# An antibody Fv against a cupredoxin domain-containing protein

Our target is a cupredoxin domain-containing protein from Actinomycetes.

Its sequence: MTITVHVGAVVTWTNADQDSHTVTSVPPASQLQSPALNTSGVYRHTFTAAGTYAYLCTIHPFMTGTVVVTR

The starting Fv, numbered sequentially along each chain: VH: EVQLQQSGPELVKPGASVKMSCKASGYTSTTDFMHWVKQKPGQGLEWIGYINLSYGTIKYNEKFKGKATLTSDKSSSTAYMELSSLTSEDSAVYYCARGLALEYWGQGTLVTVSA VL: DIVMTQSPATLSVTPGDRVSLSCRASQSIIVFLHWYRQKSHESPRLLIKYATVLESGIPSRFSGSGSGSDFTLSINSVEPEDVGVYYCQNTYGSSLTFGSGTKLEIK

Co-folded model of the target and the binder:
Amino acid sequence: MTITVHVGAVVTWTNADQDSHTVTSVPPASQLQSPALNTSGVYRHTFTAAGTYAYLCTIHPFMTGTVVVTR
Amino acid sequence: EVQLQQSGPELVKPGASVKMSCKASGYTSTTDFMHWVKQKPGQGLEWIGYINLSYGTIKYNEKFKGKATLTSDKSSSTAYMELSSLTSEDSAVYYCARGLALEYWGQGTLVTVSA
Amino acid sequence: DIVMTQSPATLSVTPGDRVSLSCRASQSIIVFLHWYRQKSHESPRLLIKYATVLESGIPSRFSGSGSGSDFTLSINSVEPEDVGVYYCQNTYGSSLTFGSGTKLEIK
């Protein structure tokens, strides 16, 4: 899933699944490092720099996403 | 220092099944994916599937559904792959590899299918 | 399935040369691309993960670049020990496909 936001946005991830998930930056990036999120668990991050930020679930690695941050 | 020790070579007849093992040591993390990879002599690499040693979830390459069966023993950190209905096309070295980016590889198990 | 196309198939070089190996995906895989080297009679070894990240213990002469569908592995000064077959692999899709490999030889 890809979403686009402006610099300064706070992005919220909510686990709606029964399975646990993480929101973890793809190296070399390290900005996203959620713990395991159980059902209804929430992770938030404020993006302060423009760029493209890829992430995955470290439990289900084919579950990937991207946040595009624009000025 | 992660080490992956695979079971020894197998010489088997067409139509039989073979089960091989891959034991992991020196590693316990939330990224416990064990992948299996096929390499026919003189050829490239082909991904078979993975099993998550912690959660037991499995994903197969569609080509290998019905050919390969992945299982694991969480208590011994050992993954297994069984190949069924063997033909000469199954003659290959089979590697296990661990991690999200296949960071650690076993030494390979040679399977030879011969009449 | 995502097809990974590697070129050239064979690359013959002199020690000290700078070389580049190409890997192209049939659709965008963002940065979910890894590079491995397989020396004769050995298991593959991870060199670069997520397109650009050098794996621990791999010499700094190796580097990776690219994103989307076009990726490059570079060796800035080839050494004799670098002989082998280099594979790229996608881990973005549901079938984790490898390229066909580039064989690196020393003249």
């Amino acid at each position: 899933m890809t979403i686009t936001v402006h610099v300064g946005a706070v992005v919220t991830w909510t686990n709606a699944d029964q399975d646990s998930h993480t929101v973890t930056s793809v190296p070399p990036a390290s900005q996203l490092q959620s713990p395991a999120l159980n059902t209804s668990g929430v992770y938030r991050h404020t993006f302060t720099a423009a760029g493209t930020y890829a992430y995955l679930c470290t439990i289900h690695p084919f579950m990937t996403g991207t946040v595009v941050v624009t000025r | 220092e992660v080490q992956l020790q695979q079971s020894g070579p197998e010489l088997v007849k067409p139509g039989a099944s073979v089960k091989m093992s891959c034991k992991a040591s020196g590693y316990t993390s939330t990224t416990d994916f064990m992948h299996w990879v096929k390499q026919k002599p003189g050829q490239g690499l082909e991904w078979i599937g993975y099993i998550n040693l912690s959660y037991g979830t499995i994903k197969y390459n569609e080509k290998f559904k019905g050919k390969a069966t992945l299982t694991s023993d969480k208590s011994s950190s050992t993954a297994y792959m069984e190949l069924s209905s063997l033909t000469s096309e199954d003659s290959a070295v089979y590697y296990c590899a661990r991690g999200l980016a296949l960071e650690y590889w076993g030494q390979g198990t040679l399977v030879t299918v011969s009449a | 399935d995502i097809v990974m196309t590697q070129s050239p198939a064979t690359l013959s070089v002199t020690p000290g040369d700078r070389v580049s190996l190409s890997c192209r995906a049939s659709q965008s895989i963002i940065v979910f691309l890894h590079w491995y080297r397989q020396k004769s009679h050995e298991s593959p070894r991870l060199l670069i993960k997520y397109a650009t990240v050098l794996e621990s213990g791999i010499p700094s002469r190796f580097s990776g670049s690219g994103s989307g569908s076009d990726f490059t592995l570079s060796i800035n000064s080839v050494e004799p020990e670098d002989v082998g077959v280099y594979y790229c692999q996608n881990t973005y899709g549901s079938s984790l496909t490898f390229g066909s490999g580039t064989k690196l030889e020393i003249k």

Every structure here, and every gain, loss or lack of change, is computed rather than measured.

## The aromatic contacts

We begin with heavy Y50W/light F32Y, which for this binder is predicted to hinder binding. In the starting design, heavy Tyr50 in CDR-H2 rests against the target's Phe62, while light Phe32 in CDR-L1 lies across its Val26, Leu56 and Thr64. The mutations enlarge one ring and add a hydroxyl to the other. The variant cannot be placed reliably on the target, and we cannot tell which change is responsible.

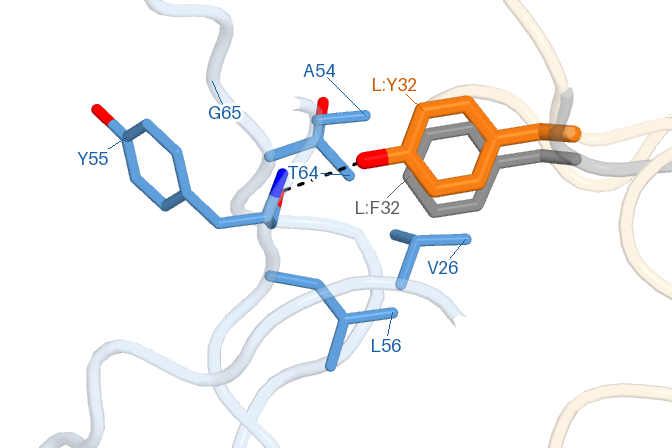
Light F32Y near target Val26, Leu56 and Thr64, with the old side chain in gray, the new one in orange and target residues in blue. Only one of the repeated predictions is pictured each time, with dashes for its possible hydrogen bonds; the discussion ignores those that don't recur across predictions.

Next is light Y50W, and its computed effect on binding is neutral. Light Tyr50, in CDR-L2, covers Val26 and Pro27 on a target loop. Tryptophan keeps those contacts and also reaches Leu56. There seems to be room for a larger ring but little reward for it, so we keep tyrosine.

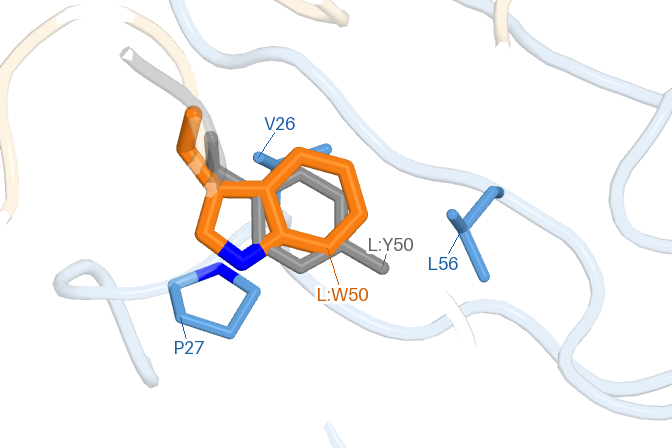
Light Y50W beside target Val26, Pro27 and Leu56.

After light F32W, the model says, the binder likely binds more loosely. Phenylalanine fits against Val26, Leu56 and Thr64, whereas tryptophan yields no dependable pose. This mutation comes alone, so we can infer that being aromatic is not enough here. The wider indole may simply be the wrong shape.

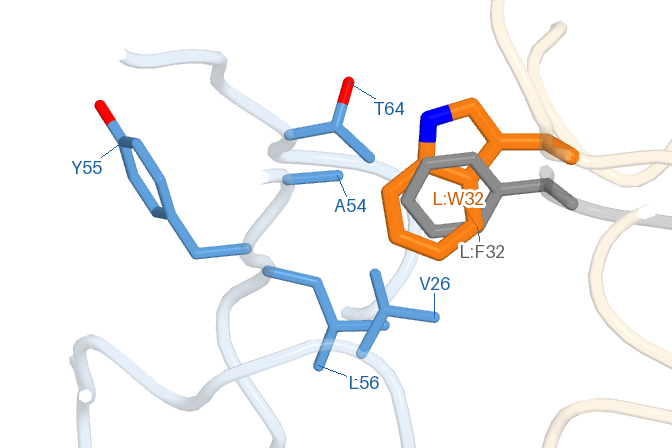
Light F32W among target Val26, Ala54, Leu56 and Thr64.

The heavy L100I/light F32V variant is predicted to leave the binder less able to bind the target. Heavy Leu100, in CDR-H3, normally leans on the target's Pro61. Isoleucine moves its branch closer to the backbone, and valine shortens the reach of light position 32 toward Val26 and Leu56. Either could spoil the fit, and the complex is too uncertain to say which. Our working design is still the starting one.

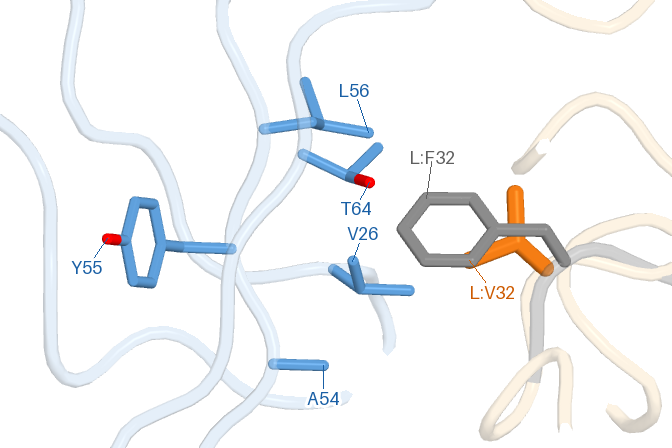
Light F32V facing target Val26, Leu56 and Thr64.

## Around the target's Thr58 to Phe62 loop

Under heavy T31Y/light S94G, the interface is expected to become stronger. In CDR-H1, Tyr31 meets the target's Thr58, just as threonine did. In CDR-L3, Ser94 had no consistent partner, and glycine now grazes Phe62.

The new contacts of note are elsewhere: heavy Trp47 settles against Phe62, and heavy Asn52 forms a hydrogen bond to the backbone of Ile59. Perhaps the Fv sits a little differently on this loop, though neither mutation can take the credit alone. Both go into the working design.

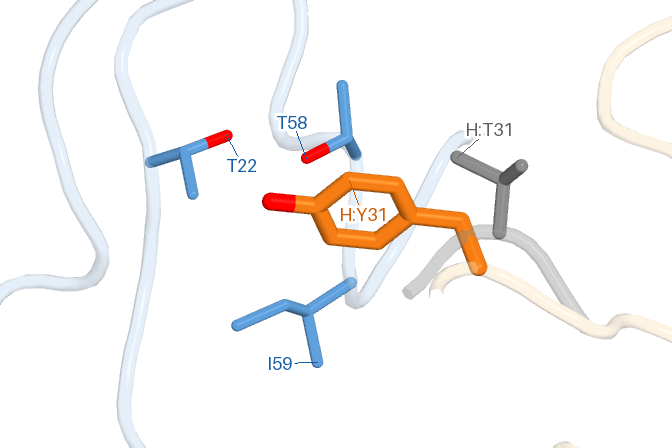
Heavy T31Y next to target Thr22, Thr58 and Ile59.

Introduced into that design, light G93A/G94I gives a predicted affinity that is about the same. Both glycines only brush the target's Phe62, and so do their replacements. The extra hydrocarbon apparently finds little to bury itself against, and the glycines stay.

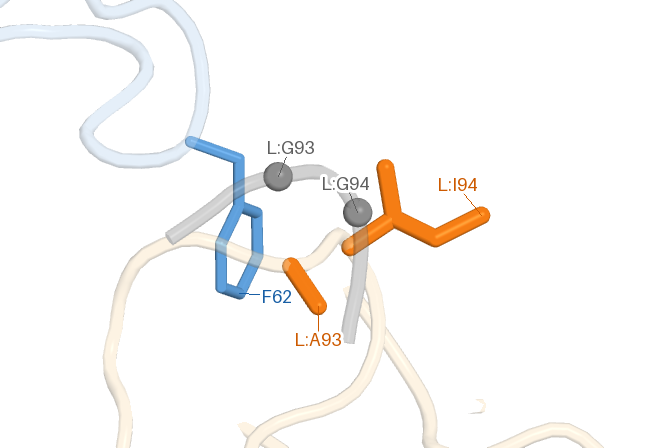
Light G93A/G94I near target Phe62.

For this binder, light F32A is predicted to hinder binding severely. Alanine removes the ring that spanned Val26, Leu56 and Thr64, and no credible pose remains. Put this beside the tryptophan result: a larger side chain and a much smaller one both fare worse, suggesting that this largely nonpolar patch needs a close match in shape.

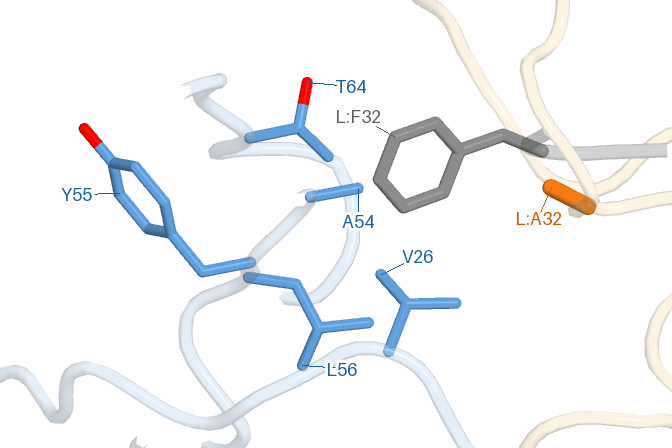
Light F32A opposite target Val26, Leu56 and Thr64.

Now take heavy Y31Q, whose estimated effect on binding is neutral. Glutamine lies against the target's Thr58 as tyrosine did. So the contact does not seem to require a ring, which cautions us against crediting the earlier gain to aromatic packing here. We keep Tyr31.

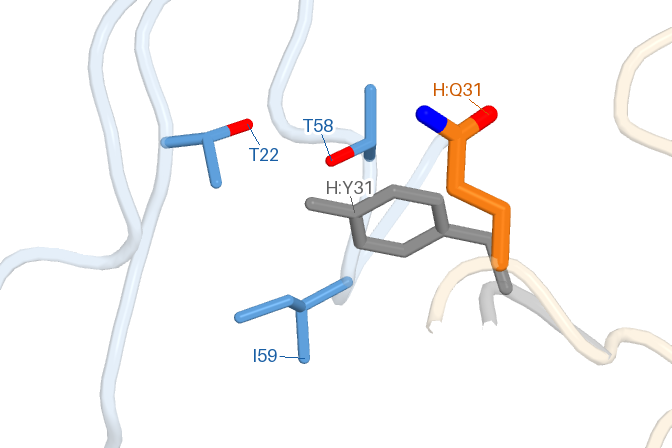
Heavy Y31Q beside target Thr22, Thr58 and Ile59.

## Contacts across both chains

After heavy F33V/light Y50I, the binder is predicted to bind far more loosely. In the working design, heavy Phe33 in CDR-H1 covers Thr58, Ile59 and Pro61, and light Tyr50 covers Val26, Pro27 and Leu56. Both rings give way to smaller, branched side chains, and the model finds no convincing placement. Losing surface on both chains at once may be too much, but we cannot divide the cost between them.

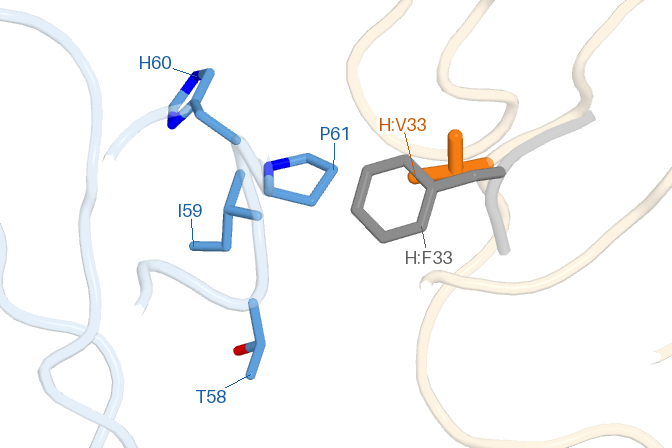
Heavy F33V, laid onto the earlier design's pose, with target Thr58, Ile59, His60 and Pro61.

The light V31Y/G93W variant is expected to be much less able to bind the target. Light Val31, in CDR-L1, only skims Val26 and Ala54, and Gly93 only skims Phe62. With large rings at both positions, the pose becomes unreliable. Crowding is a plausible reason: a faint contact need not mean there is space to fill.

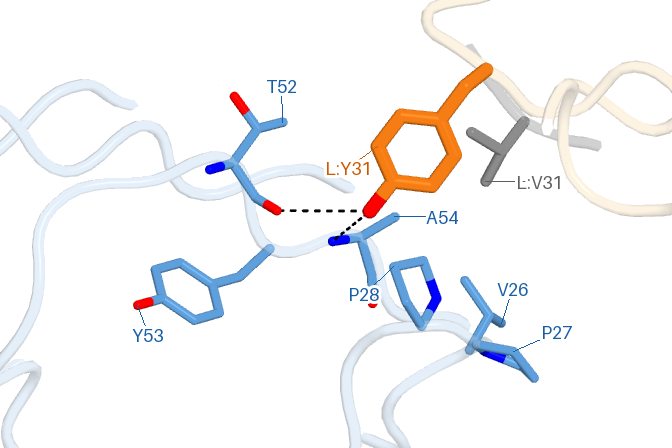
Light V31Y near target Val26, Pro27, Pro28 and Ala54.

Under light F32L/V53D, the modelled interface becomes much weaker. Leucine keeps position 32 greasy but loses the flat ring that lay on Val26, Leu56 and Thr64. In CDR-L2, aspartate replaces a valine that sits against the target's Pro27 and Pro28, and prolines offer nothing to balance a charge. Both are reasonable suspects, and there is no trustworthy pose to help us choose.

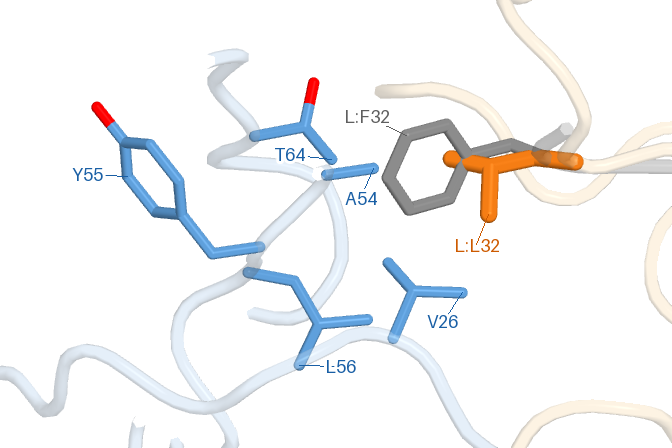
Light F32L facing target Val26, Leu56 and Thr64.

## CDR-H2 and its neighbors

Introduced into the binder, heavy Y50L gives a predicted affinity that is greatly improved. Leucine touches the target's Phe62, as tyrosine did, but the surroundings rearrange. Heavy Thr57 now lies against His60 and hydrogen-bonds to it, and heavy Leu100 reaches Leu56. Meanwhile heavy Phe33 lets go of Thr58 and Ile59, and heavy Trp47 leaves Phe62.

Notice that contacts are lost as well as gained. My reading is that a smaller, nonpolar side chain lets the target loop seat more comfortably. This mutation stands alone, so the credit is clear, and it joins the working design.

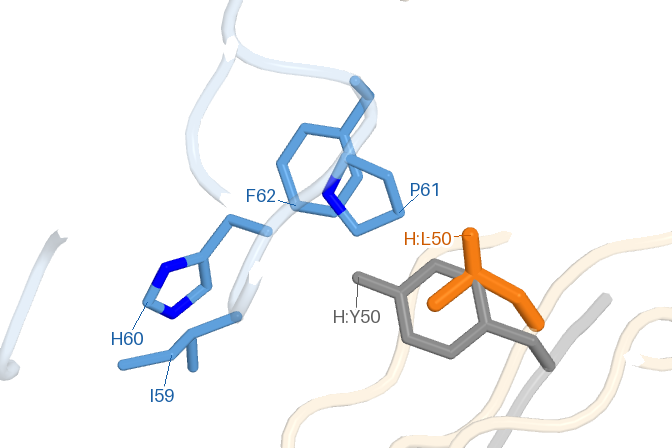
Heavy Y50L against target Ile59, His60, Pro61 and Phe62.

For this binder, heavy L50F/light G94I is computed to hinder binding heavily. Phe50 touches Pro61 as well as Phe62, heavy Phe33 regains Thr58 and Ile59, and heavy Leu100 picks up Pro61. However, the hydrogen bond from heavy Thr57 to His60 disappears, and light Ile94 loses glycine's slight touch on Phe62.

The packing partly resembles what we saw with Tyr50. Since Ile94 was tolerated in an earlier pair, I suspect the returning ring, although this step does not isolate it. We stay with Leu50 and Gly94.

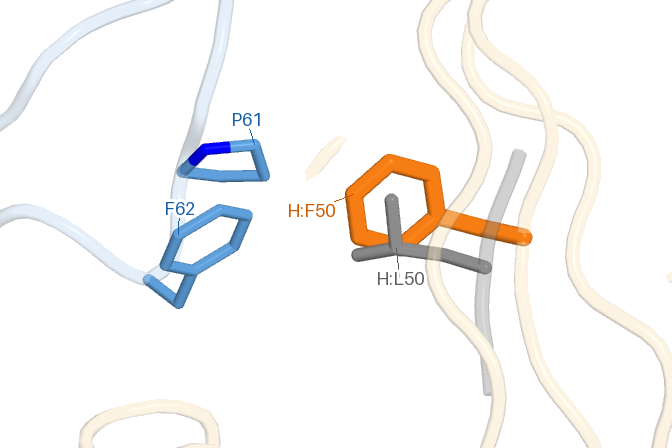
Heavy L50F beside target Pro61 and Phe62.

Then comes light V53I/G93Y, with a predicted effect that is strongly unfavorable for binding. In the working design, Val53 rests on Pro27 and Pro28, and the backbone of Gly93 now hydrogen-bonds to the target's Thr64. The variant has no well-defined pose. Isoleucine adds just one carbon, so the ring at 93 is the more obvious suspect, especially after the tryptophan variant, but neither ring has been tried alone.

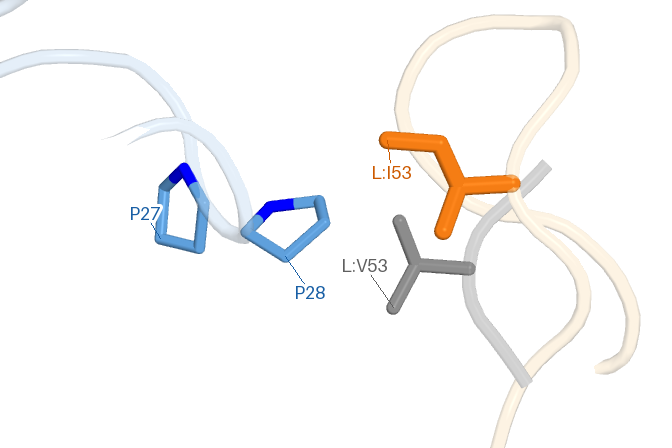
Light V53I next to target Pro27 and Pro28.

After heavy F33I/T57V, the binder is expected to bind much more tightly. Isoleucine keeps the Pro61 contact that Phe33 had been reduced to. Valine is nearly threonine's shape with a methyl in place of the hydroxyl, so it gives up the hydrogen bond to His60 and nestles against both His60 and Phe62. Heavy Leu100 also gains Thr58 and Pro61.

Evidently that hydrogen bond is dispensable in this combination, and compact nonpolar side chains seem to suit the loop. We cannot separate the two mutations, and we carry both forward.

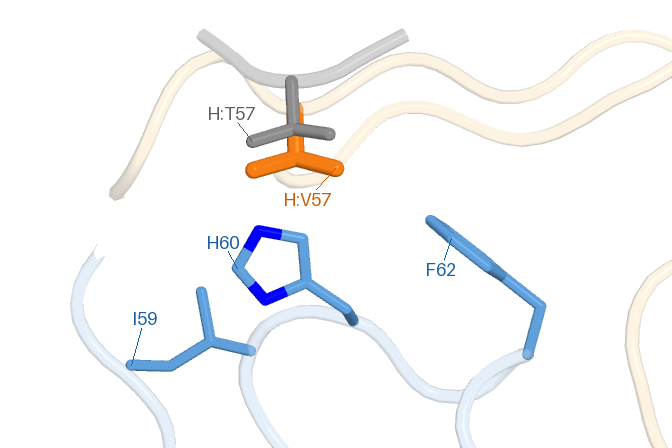
Heavy T57V with target Ile59, His60 and Phe62.

## CDR-L3, CDR-H1 and the hydrophobic contacts

The light G93T/G94V variant is predicted to leave the binder about as able to bind the target as before. Position 93 loses its backbone hydrogen bond to Thr64, but the backbone of light Tyr92 takes it over. Thr93 and Val94 make only glancing contact with Phe62. The exchange looks even, and we retain the glycines.

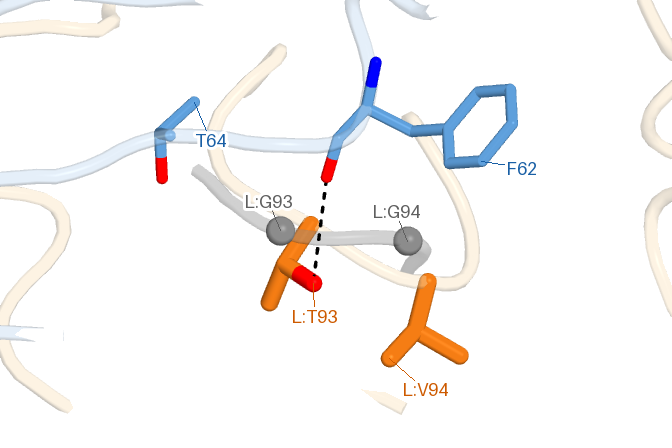
Light G93T/G94V near target Phe62 and Thr64.

Under heavy Y31K, the modelled interface becomes neither stronger nor weaker. Tyrosine lies on the target's Thr58, while lysine finds no lasting partner. Together with the glutamine result, this suggests that the contact contributes little. Tyr31 remains.

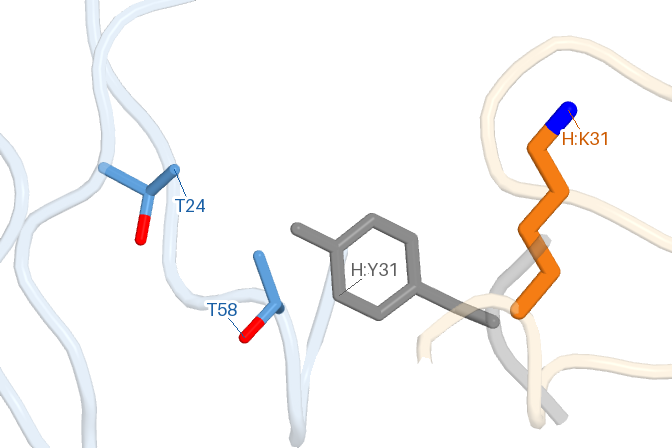
Heavy Y31K near target Thr24 and Thr58.

Introduced into the working design, heavy L50R/light F32T gives a predicted affinity that is badly compromised. Arginine brings a long, charged side chain to where leucine meets Phe62. Threonine removes the ring that by now spans Val26, Ala54, Leu56 and Thr64. Either change could explain why the model cannot settle on a pose, and we keep neither.

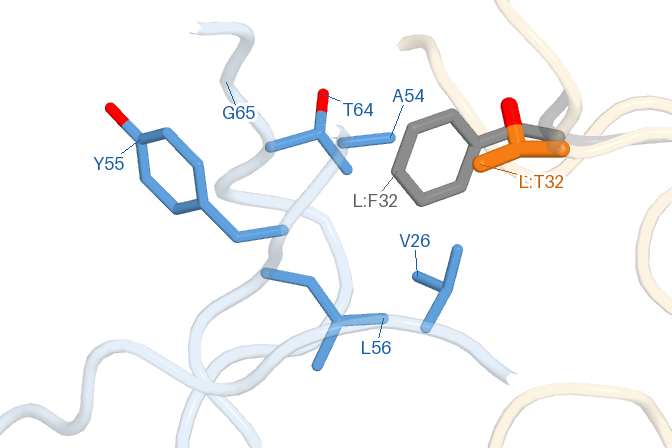
Light F32T, laid onto the earlier design's pose, with target Val26, Ala54, Leu56 and Thr64.

## What the target asks of a binder

The best design overall carries heavy T31Y/F33I/Y50L/T57V and light S94G. It is predicted to bind far better than the start, with a confidently modelled interface.

Here is its sequence: VH: EVQLQQSGPELVKPGASVKMSCKASGYTSTYDIMHWVKQKPGQGLEWIGLINLSYGVIKYNEKFKGKATLTSDKSSSTAYMELSSLTSEDSAVYYCARGLALEYWGQGTLVTVSA VL: DIVMTQSPATLSVTPGDRVSLSCRASQSIIVFLHWYRQKSHESPRLLIKYATVLESGIPSRFSGSGSGSDFTLSINSVEPEDVGVYYCQNTYGGSLTFGSGTKLEIK

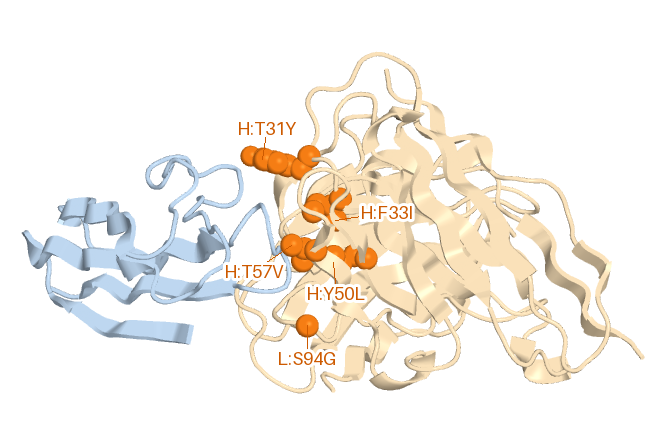
The whole final complex, with the target in pale blue, the binder in pale orange and side chains that differ from the start as orange spheres.

On the target's Thr58 to Phe62 loop, the predictions favor medium-sized, nonpolar side chains from the heavy chain: Leu50 on Phe62, Ile33 on Pro61, Val57 on His60 and Phe62, and Leu100 bridging Thr58 and Pro61 to Leu56. Heavy Tyr55 and Lys59 add packing and heavy Asn52 holds the backbone of Ile59, though these were never varied.

On the strand residues Ala54, Leu56 and Thr64, together with nearby Val26, they favor phenylalanine at light 32. Every variant that replaces it fares worse, with tryptophan and alanine each tested alone. Along Val26 to Pro28, they support tyrosine or tryptophan at light 50 and keeping valine at light 53. CDR-L3 supplies Tyr92 packing and a backbone hydrogen bond at Thr64. Heavy 31 is permissive, and light 93 and 94 accept modest side chains without gain.

The predictions argue against an aromatic ring at heavy 50. On the weaker evidence of paired mutations, they also discourage large rings at light 31 and 93, and charges facing Phe62 or the Pro27 and Pro28 pair. Above all, they favor a close nonpolar fit over added bulk.